The target was a DUF4123 domain-containing protein from Actinomycetes. Its binding site combined several loops with parts of nearby helices, and it was rich in arginine, with leucine, isoleucine, proline and tyrosine side chains among the charges.

The target sequence: MLTGRPQPGLSVARLVEHYPRLYHASAAGSWPSLQRHGLLPTTHLVETAELPAERRHELLTRRRTATVELDHPRYGRVVLRDQLPLRPELLSPKLVGVTFEQWLGLLNERVFFWLHPRRLAGLLSARICRDRPFDVLTLDTASLVAAHRERVRLSPINSGSALYPNAAVRGPGTFARIEDYPWAERRRTRPVADAVAELAVIGGVPDLTEHVIAVDRYLGPALTGRLWPEGSLPADPAIG

The starting design, a 69-residue minibinder: MSYSKVTDEEIDKIIKLIIEFMKKNGLDKLSPEDQDEIVERLFNKLAGYDPKKIEELLKEGNDELLSFH

The predicted pose of the binder on its target:
């Protein structure tokens, strides 16, 4: 009998070997602010925005059905994304150890990256995205993980979406430390490209520019230019 | 990415149509992870079209909707 031996998690070296790059898509024009201030989570932005307590509580604990714009005293214009793909009636029966509001809290404390260009391409190819411009950041995984190791979490799913009744079970364990990620289990049925859906950083990445390799302008899924660093060729044309 | 031009009611309608599509095509028998991936792809292809177009696309067949060409 081969039982009793826990399957090993993922080492940082193996994570970087499989996923040397991370990807983040933002609305076109976002890069100057991201370069100046970093990529900051909703909880930080709301708590430091000098809002009335009732408004702050609502933004952090209620599902947002529309984009929210804030005039932030430190960061200027700040936009919080809607959470329309999170369907409470579909997700709530699948939550373990947290309420729906607590699940939102977990999401709001994190910033998220895709680990594979296929997931970014899928996002940019969505009907609502095809004709819209984006600033797409490519980051060095090794650099980010070295700086933020204790705050990095991996997820096997798109944690911000719950669109069908047989959704995956979720809870605090959805966001695993690298060494605790069930890599062998995932790889039994999923290729490397799908074995890890998201990398999250609790508290955000205020030092974002130290980890960014390139910023590219996209029109939907189509690469249209390099924004940063100026004069370099695209580092990885793998989207598409 | 913002879905704010699509209402909660429209999203619920799209989800119901996708569930019917999944059942009609035997896709509801796949693993939960495979179903989740297919549903996400269908939603991304469909959200933003008007409802009549969505129904038309789902009736025409699964090959076009499951293709990324």
């Amino acid at each position: 009998m081969l039982t009793g031996r826990p399957q090993p998690g993922l080492s940082v070296a193996r994570l970087v070997e499989h996923y040397p790059r991370l990807y983040h898509a933002s609305a076109a024009g976002s890069w100057p602010s991201l370069q100046r201030h970093g990529l900051l989570p909703t909880t930080h932005l709301v708590e430091t925005a000098e809002l009335p307590a009732e408004r702050r509580h609502e933004l952090l604990t209620r599902r947002r059905t529309a984009t929210v714009e804030l005039d932030h005293p430190r960061y200027g214009r700040v936009v919080l994304r809607d959470q329309l793909p999170l369907r409470p009636e579909l997700l709530s029966p699948k939550l373990v150890g947290v309420t729906f509001e607590q699940w939102l809290g977990l999401l709001n404390e994190r910033v998220f990256f895709w680990l594979h260009p296929r997931r970014l391409a899928g996002l940019l190819s969505a009907r609502i995205c095809r004709d819209r411009p984006f600033d797409v950041l490519t980051l060095d995984t090794a650099s980010l993980v070295a700086a933020h190791r204790e705050r990095v979490r991996l997820s096997p799913i798109n944690s911000g979406s719950a669109l069908y009744p047989n959704a995956a079970v979720r809870g605090p364990g959805t966001f695993a430390r690298i060494e605790d990620y069930p890599w062998a289990e995932r790889r039994r049925t999923r290729p490397v490209a799908d074995a890890v859906a998201e990398l999250a950083v609790i508290g955000g990445v205020p030092d974002l520019t130290e980890h960014v390799i390139a910023v590219d302008r996209y029109l939907g899924p189509a690469l249209t230019g390099r924004l940063w660093p100026e004069g370099s060729l695209p580092a990885d044309p793998a989207i598409g | 990415m913002s879905y704010s031009k699509v209402t909660d009611e429209e999203i619920d309608k799209i989800i119901k149509l996708i569930i019917e599509f999944m059942k009609k095509n035997g896709l509801d028998k796949l693993s939960p992870e495979d179903q989740d991936e297919i549903v996400e792809r269908l939603f991304n292809k469909l959200a933003g079209y008007d409802p009549k177009k969505i129904e038309e696309l789902l009736k025409e067949g699964n090959d076009e909707l499951l293709s990324f060409h």

Every structure and binding effect described here was computed, and nothing was measured.

The binder met the target mainly through its opening loop and first two helices. The loop hydrogen-bonded to target D82, helix 1 ran from target R63 and R87 toward L163 and P165, and helix 2 touched target Y164, R127, R186 and R190. A script made each candidate by editing the baseline, meaning the best design up to that point, and the two were then compared.

With E33D/V39L installed, the first candidate was predicted to be an inferior binder. In helix 2, E33 had formed a salt bridge with target R186, but the shorter aspartate lost it and only grazed target R190. L39 rested against target L163 and Y164, as valine had. The lost bridge was a plausible cause, although this pair alone could not separate the two replacements.

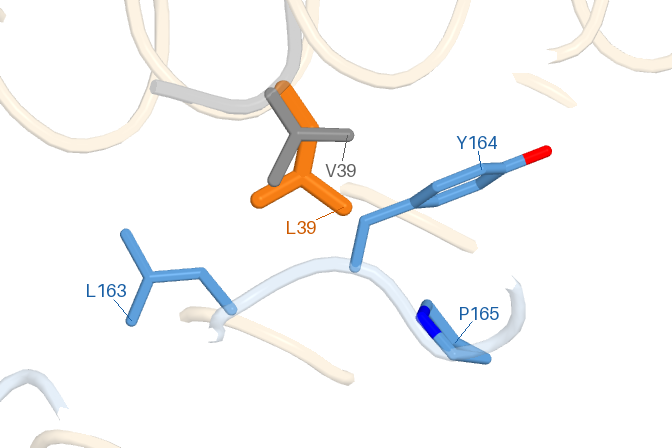
V39L beside target L163, Y164 and P165, with the old side chain in gray, the new one in orange and target residues in blue. The close-ups each come from a single predicted structure, whose polar contacts are dashed; a bond that most other predictions lack is treated as absent in the text.

Introducing I19E/Y49N kept predicted affinity about the same. Position 19, in helix 1, traded contact with target P165 for Y164. In the loop after helix 2, N49 stayed against target R127 and added a hydrogen bond to it. Elsewhere, some contact with target R87 and L163 slipped away, so gains and losses may have cancelled. The starting design remained the baseline.

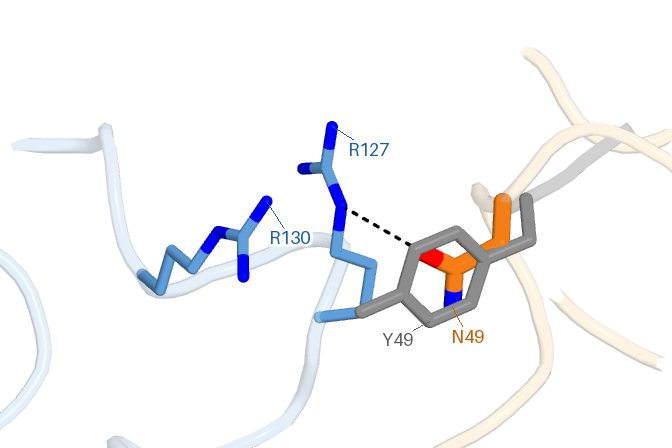
Y49N with target R127 and R130.

According to the structural model, Y3F/D36M left binding essentially unaffected. F3, in the opening loop, preserved the tyrosine's contacts. In helix 2, D36 had only brushed target Y164, whereas methionine settled against both Y164 and A167. That extra nonpolar contact brought no evident benefit.

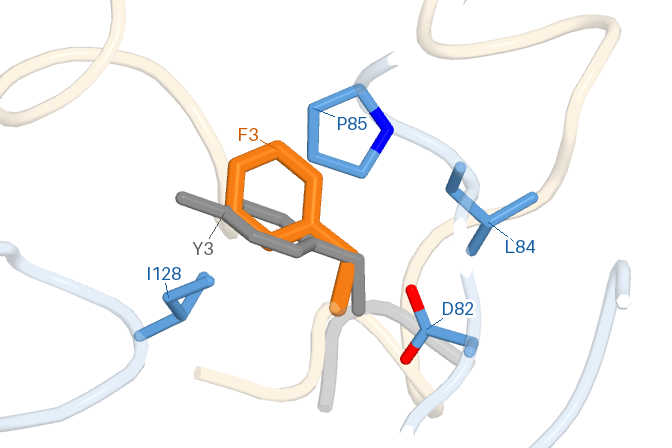
Y3F with target D82, L84, P85 and I128.

Adding D8E/P32A was expected to make little difference to binding. In helix 1, the longer glutamate retained the salt bridges to target R63 and R87, while exchanging a backbone hydrogen bond with R87 for contact with target L84. Either acid seemed able to serve these arginines. Binder position 32 only skimmed target N166, whether proline or alanine.

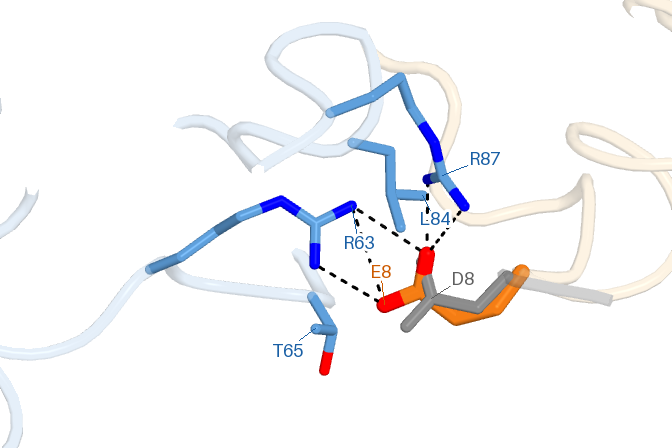
D8E with target R63, T65, L84 and R87.

Computed affinity after Y3F alone stood about level with that of the baseline. The ring still lay against target L84, P85 and I128, and the hydrogen bond to target D82 survived, as suits a bond made through the backbone. The tyrosine hydroxyl therefore looked dispensable.

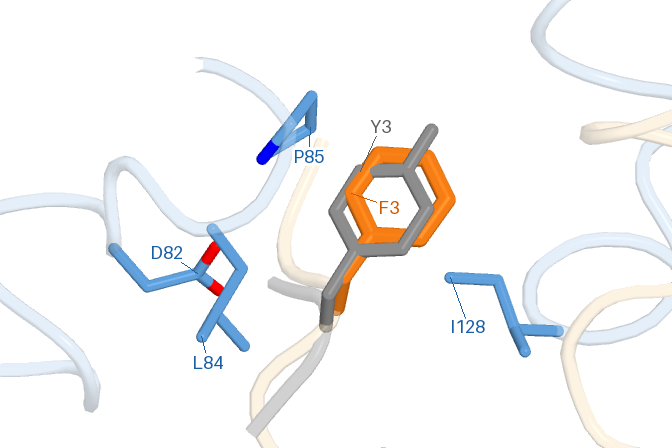
The single replacement Y3F among target D82, L84, P85 and I128.

The candidate carrying E37Y/K45Y was modelled as a roughly equivalent binder. E37, in helix 2, had mixed surroundings: a salt bridge with target R190, but also the like charge of target D194 nearby. Tyrosine gave up both and leaned on target R119, perhaps an even trade. Binder position 45 stayed on the fringe, with tyrosine just reaching target R127 and R130.

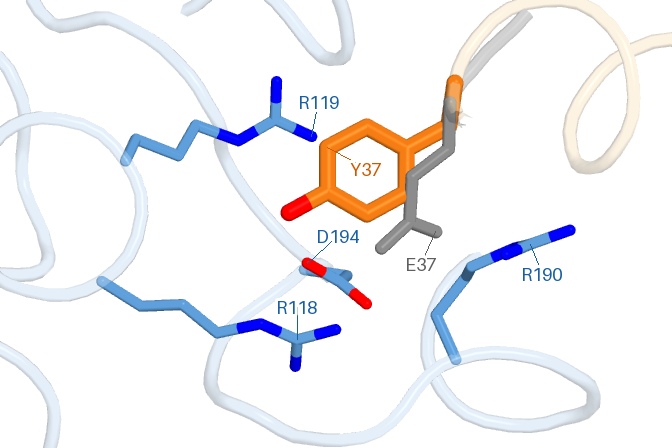
E37Y with target R118, R119, R190 and D194.

Introducing A47W lowered predicted affinity. In the loop after helix 2, alanine had scarcely reached target R127 and I128. Tryptophan pressed against I128 and gained a hydrogen bond between their backbones, but binder M1 lost its hold on target L123, I128 and C129. The bulky ring appeared to win its place by displacing another part of the binder.

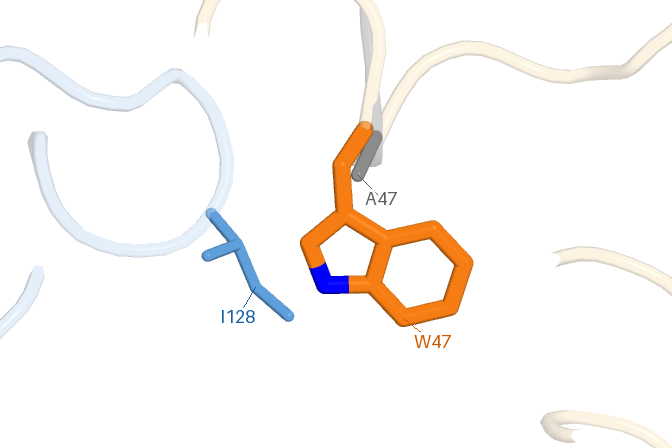
A47W with target I128.

Adding D8T/F43Y was predicted to make binding far weaker. The binder could not be placed reliably on the target, so there were no new contacts to interpret. Threonine removed the charge that had paired with target R63 and R87, while tyrosine added a polar hydroxyl to a helix 2 ring that had rested on target L163. Either or both could have done the damage.

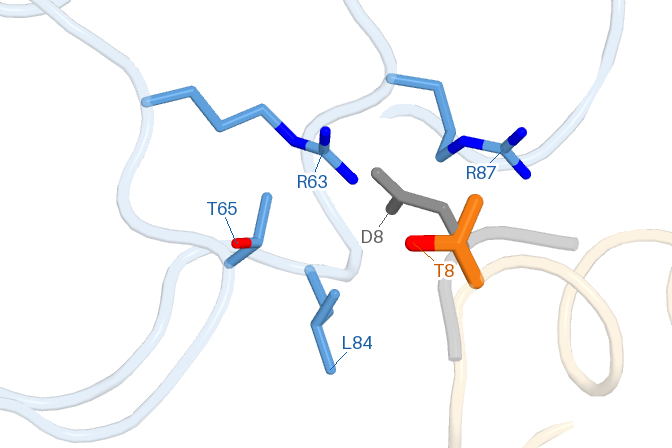
D8T with target R63, T65, L84 and R87.

Modelled affinity after I15W fell far below that of the baseline. This helix 1 isoleucine had nestled among target R87, L90 and L163. Tryptophan left them for target P165, and the binder's opening loop lost contact with target C129 and L84. A new salt bridge from binder D36 to target R170 did not compensate. The ring was probably too large for the space isoleucine had filled.

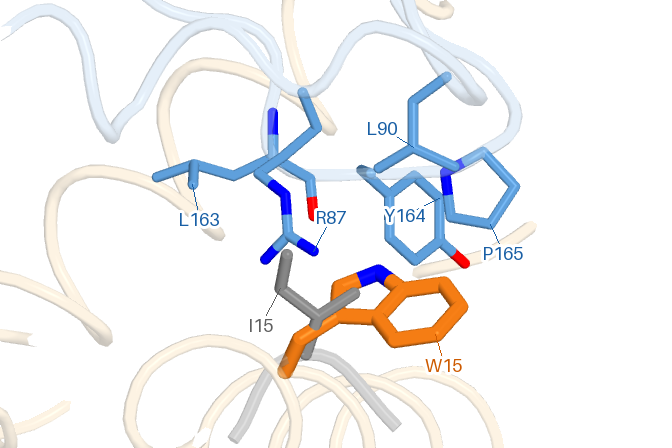
I15W with target R87, L90, L163, Y164 and P165.

With Y49L in place, the design was predicted to bind about as well as before. Leucine lay against target R127 just as tyrosine had. Together with the earlier asparagine, this suggested that the loop position did not need an aromatic ring.

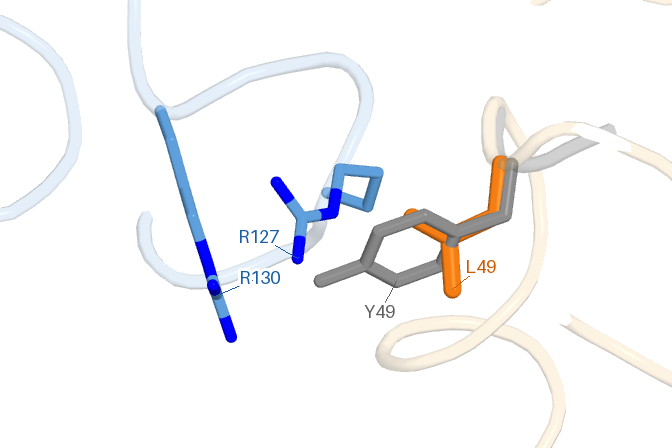
Y49L with target R127 and R130.

Introducing V39L by itself raised predicted affinity, and this candidate became the baseline. Leucine kept valine's partners, target L163 and Y164, and its extra carbon may have filled that hydrophobic patch more snugly. Binder D8 and E33 also gained packing against target R87 and R190, respectively. Since V39L helped alone, E33D was the likely liability in the first candidate.

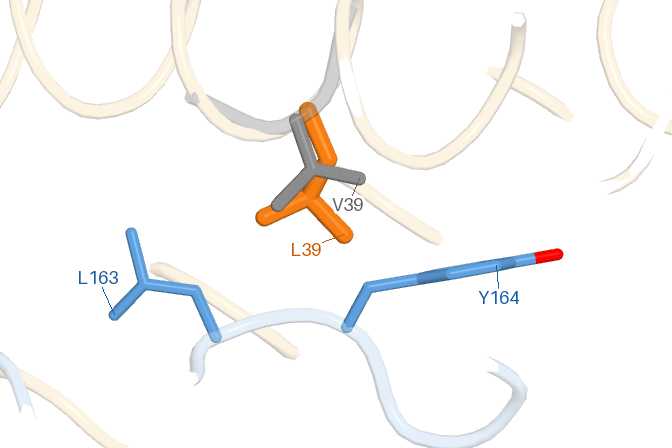
V39L with target L163 and Y164.

In the model, D8E/E40D sharply decreased binding. E8 still bridged target R63 and R87, and D40, in helix 2, kept the hydrogen bond to target N158 while adding one to S161. Elsewhere, however, binder E33 let go of target R190, and binder N44 of target A126. Target R119 gained a salt bridge to binder E37 but also came near the like charge of binder R41. D8E had been tolerated earlier, so suspicion fell on the shorter acid at 40 shifting the helix, though it was never tested alone.

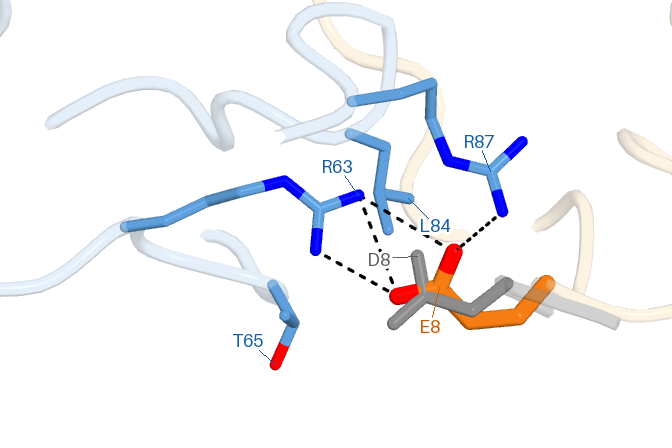
D8E beside target R63, T65, L84 and R87.

Adding D36E/A47V was expected to make binding tighter, and both replacements joined V39L in the baseline. D36 had rested on target Y164. One carbon longer, glutamate also reached target A167, hydrogen-bonded to the backbone of A168 and formed a salt bridge with R170. V47 turned a glancing touch into packing against target I128, with much less bulk than tryptophan. Methionine at 36 had supplied similar packing without benefit, hinting that the polar contacts mattered, but neither replacement could be credited separately.

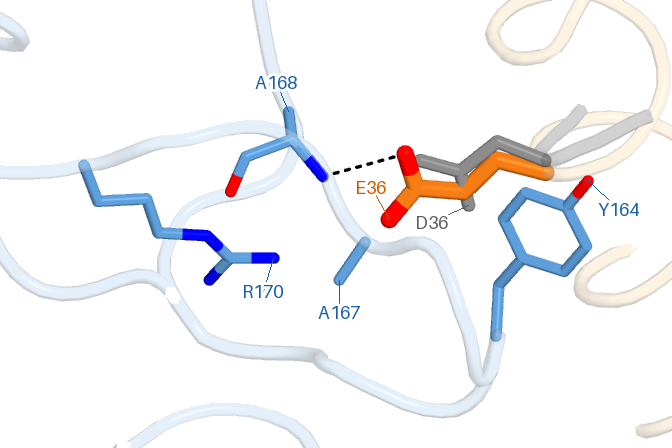
D36E with target Y164, A167, A168 and R170.

Predicted affinity after Q35K stood below that of the new baseline. Like glutamine, the helix 2 lysine lay against target Y164 and hydrogen-bonded to it, so the local contacts did not explain the drop. Farther along, binder N44 lost contact with target A126. An added positive charge may also have been unwelcome near so many arginines.

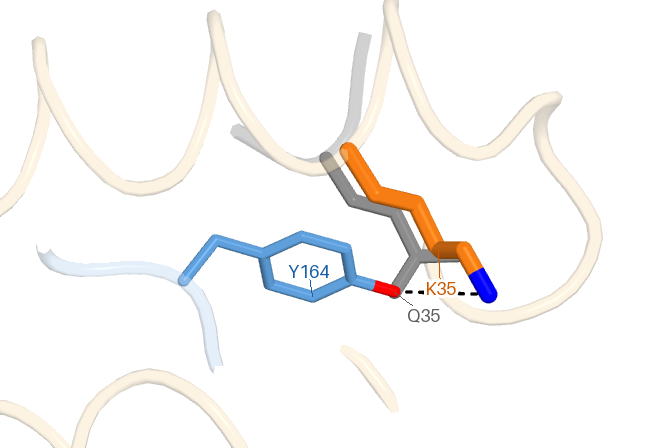
Q35K with target Y164.

With K5H/Q35K installed, the candidate was computed to be a poorer binder. Position 5, in the opening loop, had no lasting target contact as either residue, and K35 again held target Y164. Binder N44 again left target A126, and backbone hydrogen bonds to target D82 and R87 disappeared. Removing a lysine elsewhere thus failed to rescue Q35K.

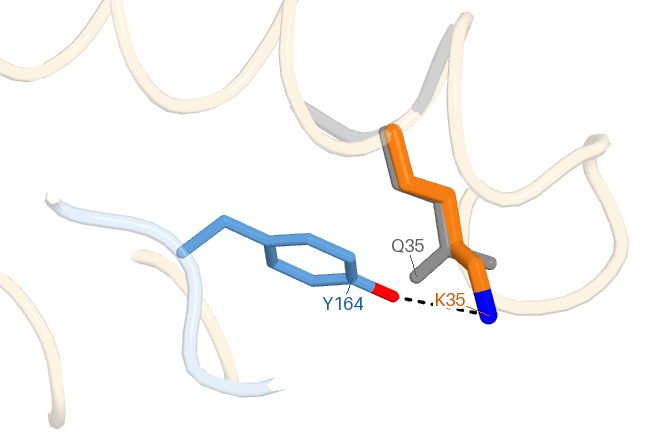
Q35K beside target Y164.

Introducing S4K/E33W greatly lowered modelled affinity. S4 had touched target A66 and made a backbone hydrogen bond to target D82. Lysine did neither, and binder S2 and Y3 lost their bonds to D82 too. Meanwhile, W33 gave up the salt bridges to target R186 and R190 and lay against P156 and I157 instead. Separate anchors were disturbed at once, leaving the share of each unknown.

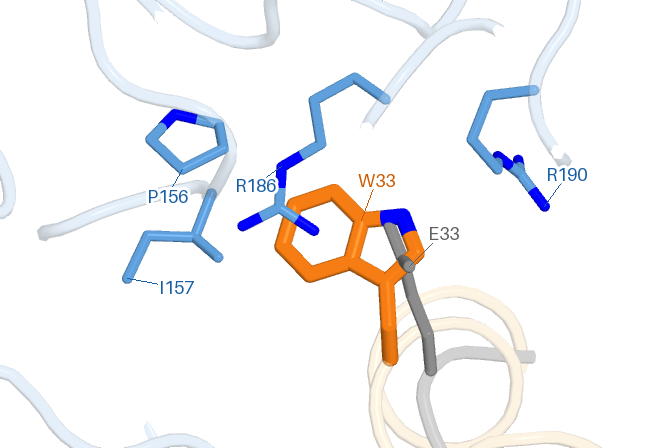
E33W with target P156, I157, R186 and R190.

According to the model, F68Y left binding about where it was. This loop position near the binder's C-terminus made no persistent contact with the target before or after, so the added hydroxyl presumably had nothing to act on.

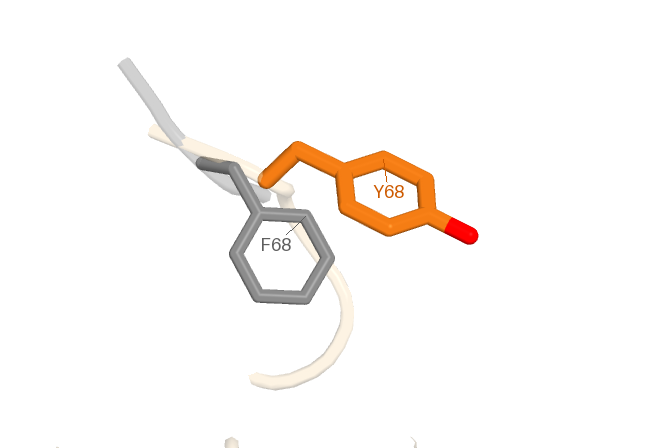
F68Y, with no target residue near enough to be drawn.

Adding E33R/E36I was predicted to weaken binding severely, and no trustworthy arrangement of the complex emerged. Arginine put a positive charge where E33 had paired with target R186 and R190. Isoleucine could not reproduce the polar contacts of E36 with target A168 and R170. Losing both acids probably spoiled the charge match, although their effects were not separated.

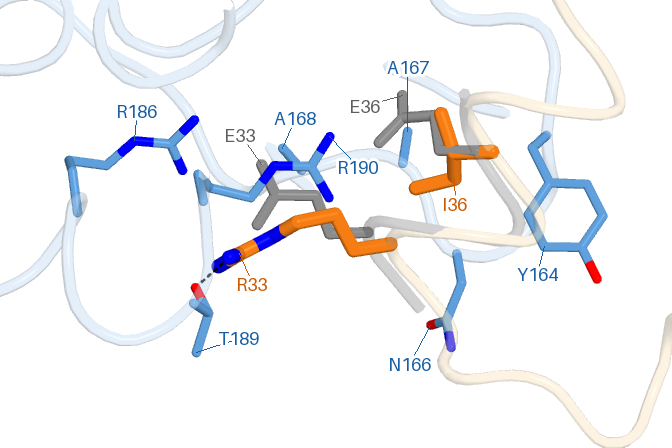
E36I and E33R with target Y164, A167, A168, R170, R186 and R190.

The best design overall carried D36E/V39L/A47V. It was predicted to bind far better than the starting design, and its interface was modelled with confidence.

Its sequence: MSYSKVTDEEIDKIIKLIIEFMKKNGLDKLSPEDQEEILERLFNKLVGYDPKKIEELLKEGNDELLSFH

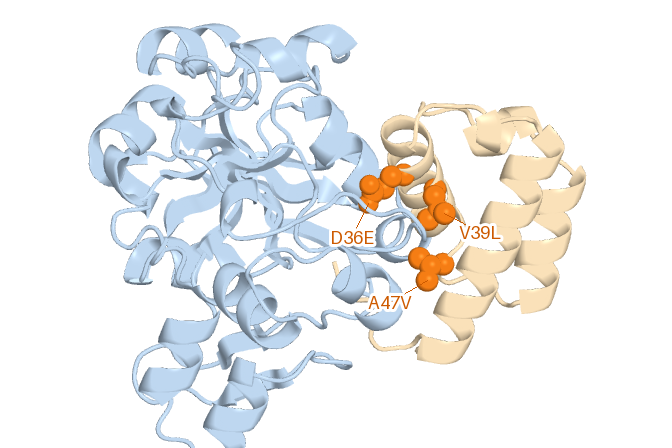
The whole final complex, with the target in pale blue, the binder in pale orange and the side chains that differ from the start as orange spheres.

The predictions favored a binder that met this target's arginines with acids of suitable reach. Binder D8 and D12 paired with target R87, and D8 also with target R63. Glutamate looked preferable to aspartate at 33, facing target R186 and R190, and possibly at 36, facing target R170. Among these charges, the predictions favored moderately sized hydrophobic side chains: binder I15, L39 and F43 against target L163, and V47 against target I128. Leucine at 39 was the only gain shown in isolation. The opening loop was best left bonded to target D82, with either tyrosine or phenylalanine at 3, while binder positions 49 and 68 were forgiving.

The predictions argued against tryptophan at 15 or 47 and lysine at 35. Less certainly, because the replacements came in pairs, they also argued against removing the acids at 8, 33 and 36, shortening E40, or introducing S4K or F43Y. Extra bulk was favored only in small steps that left the existing anchors in place.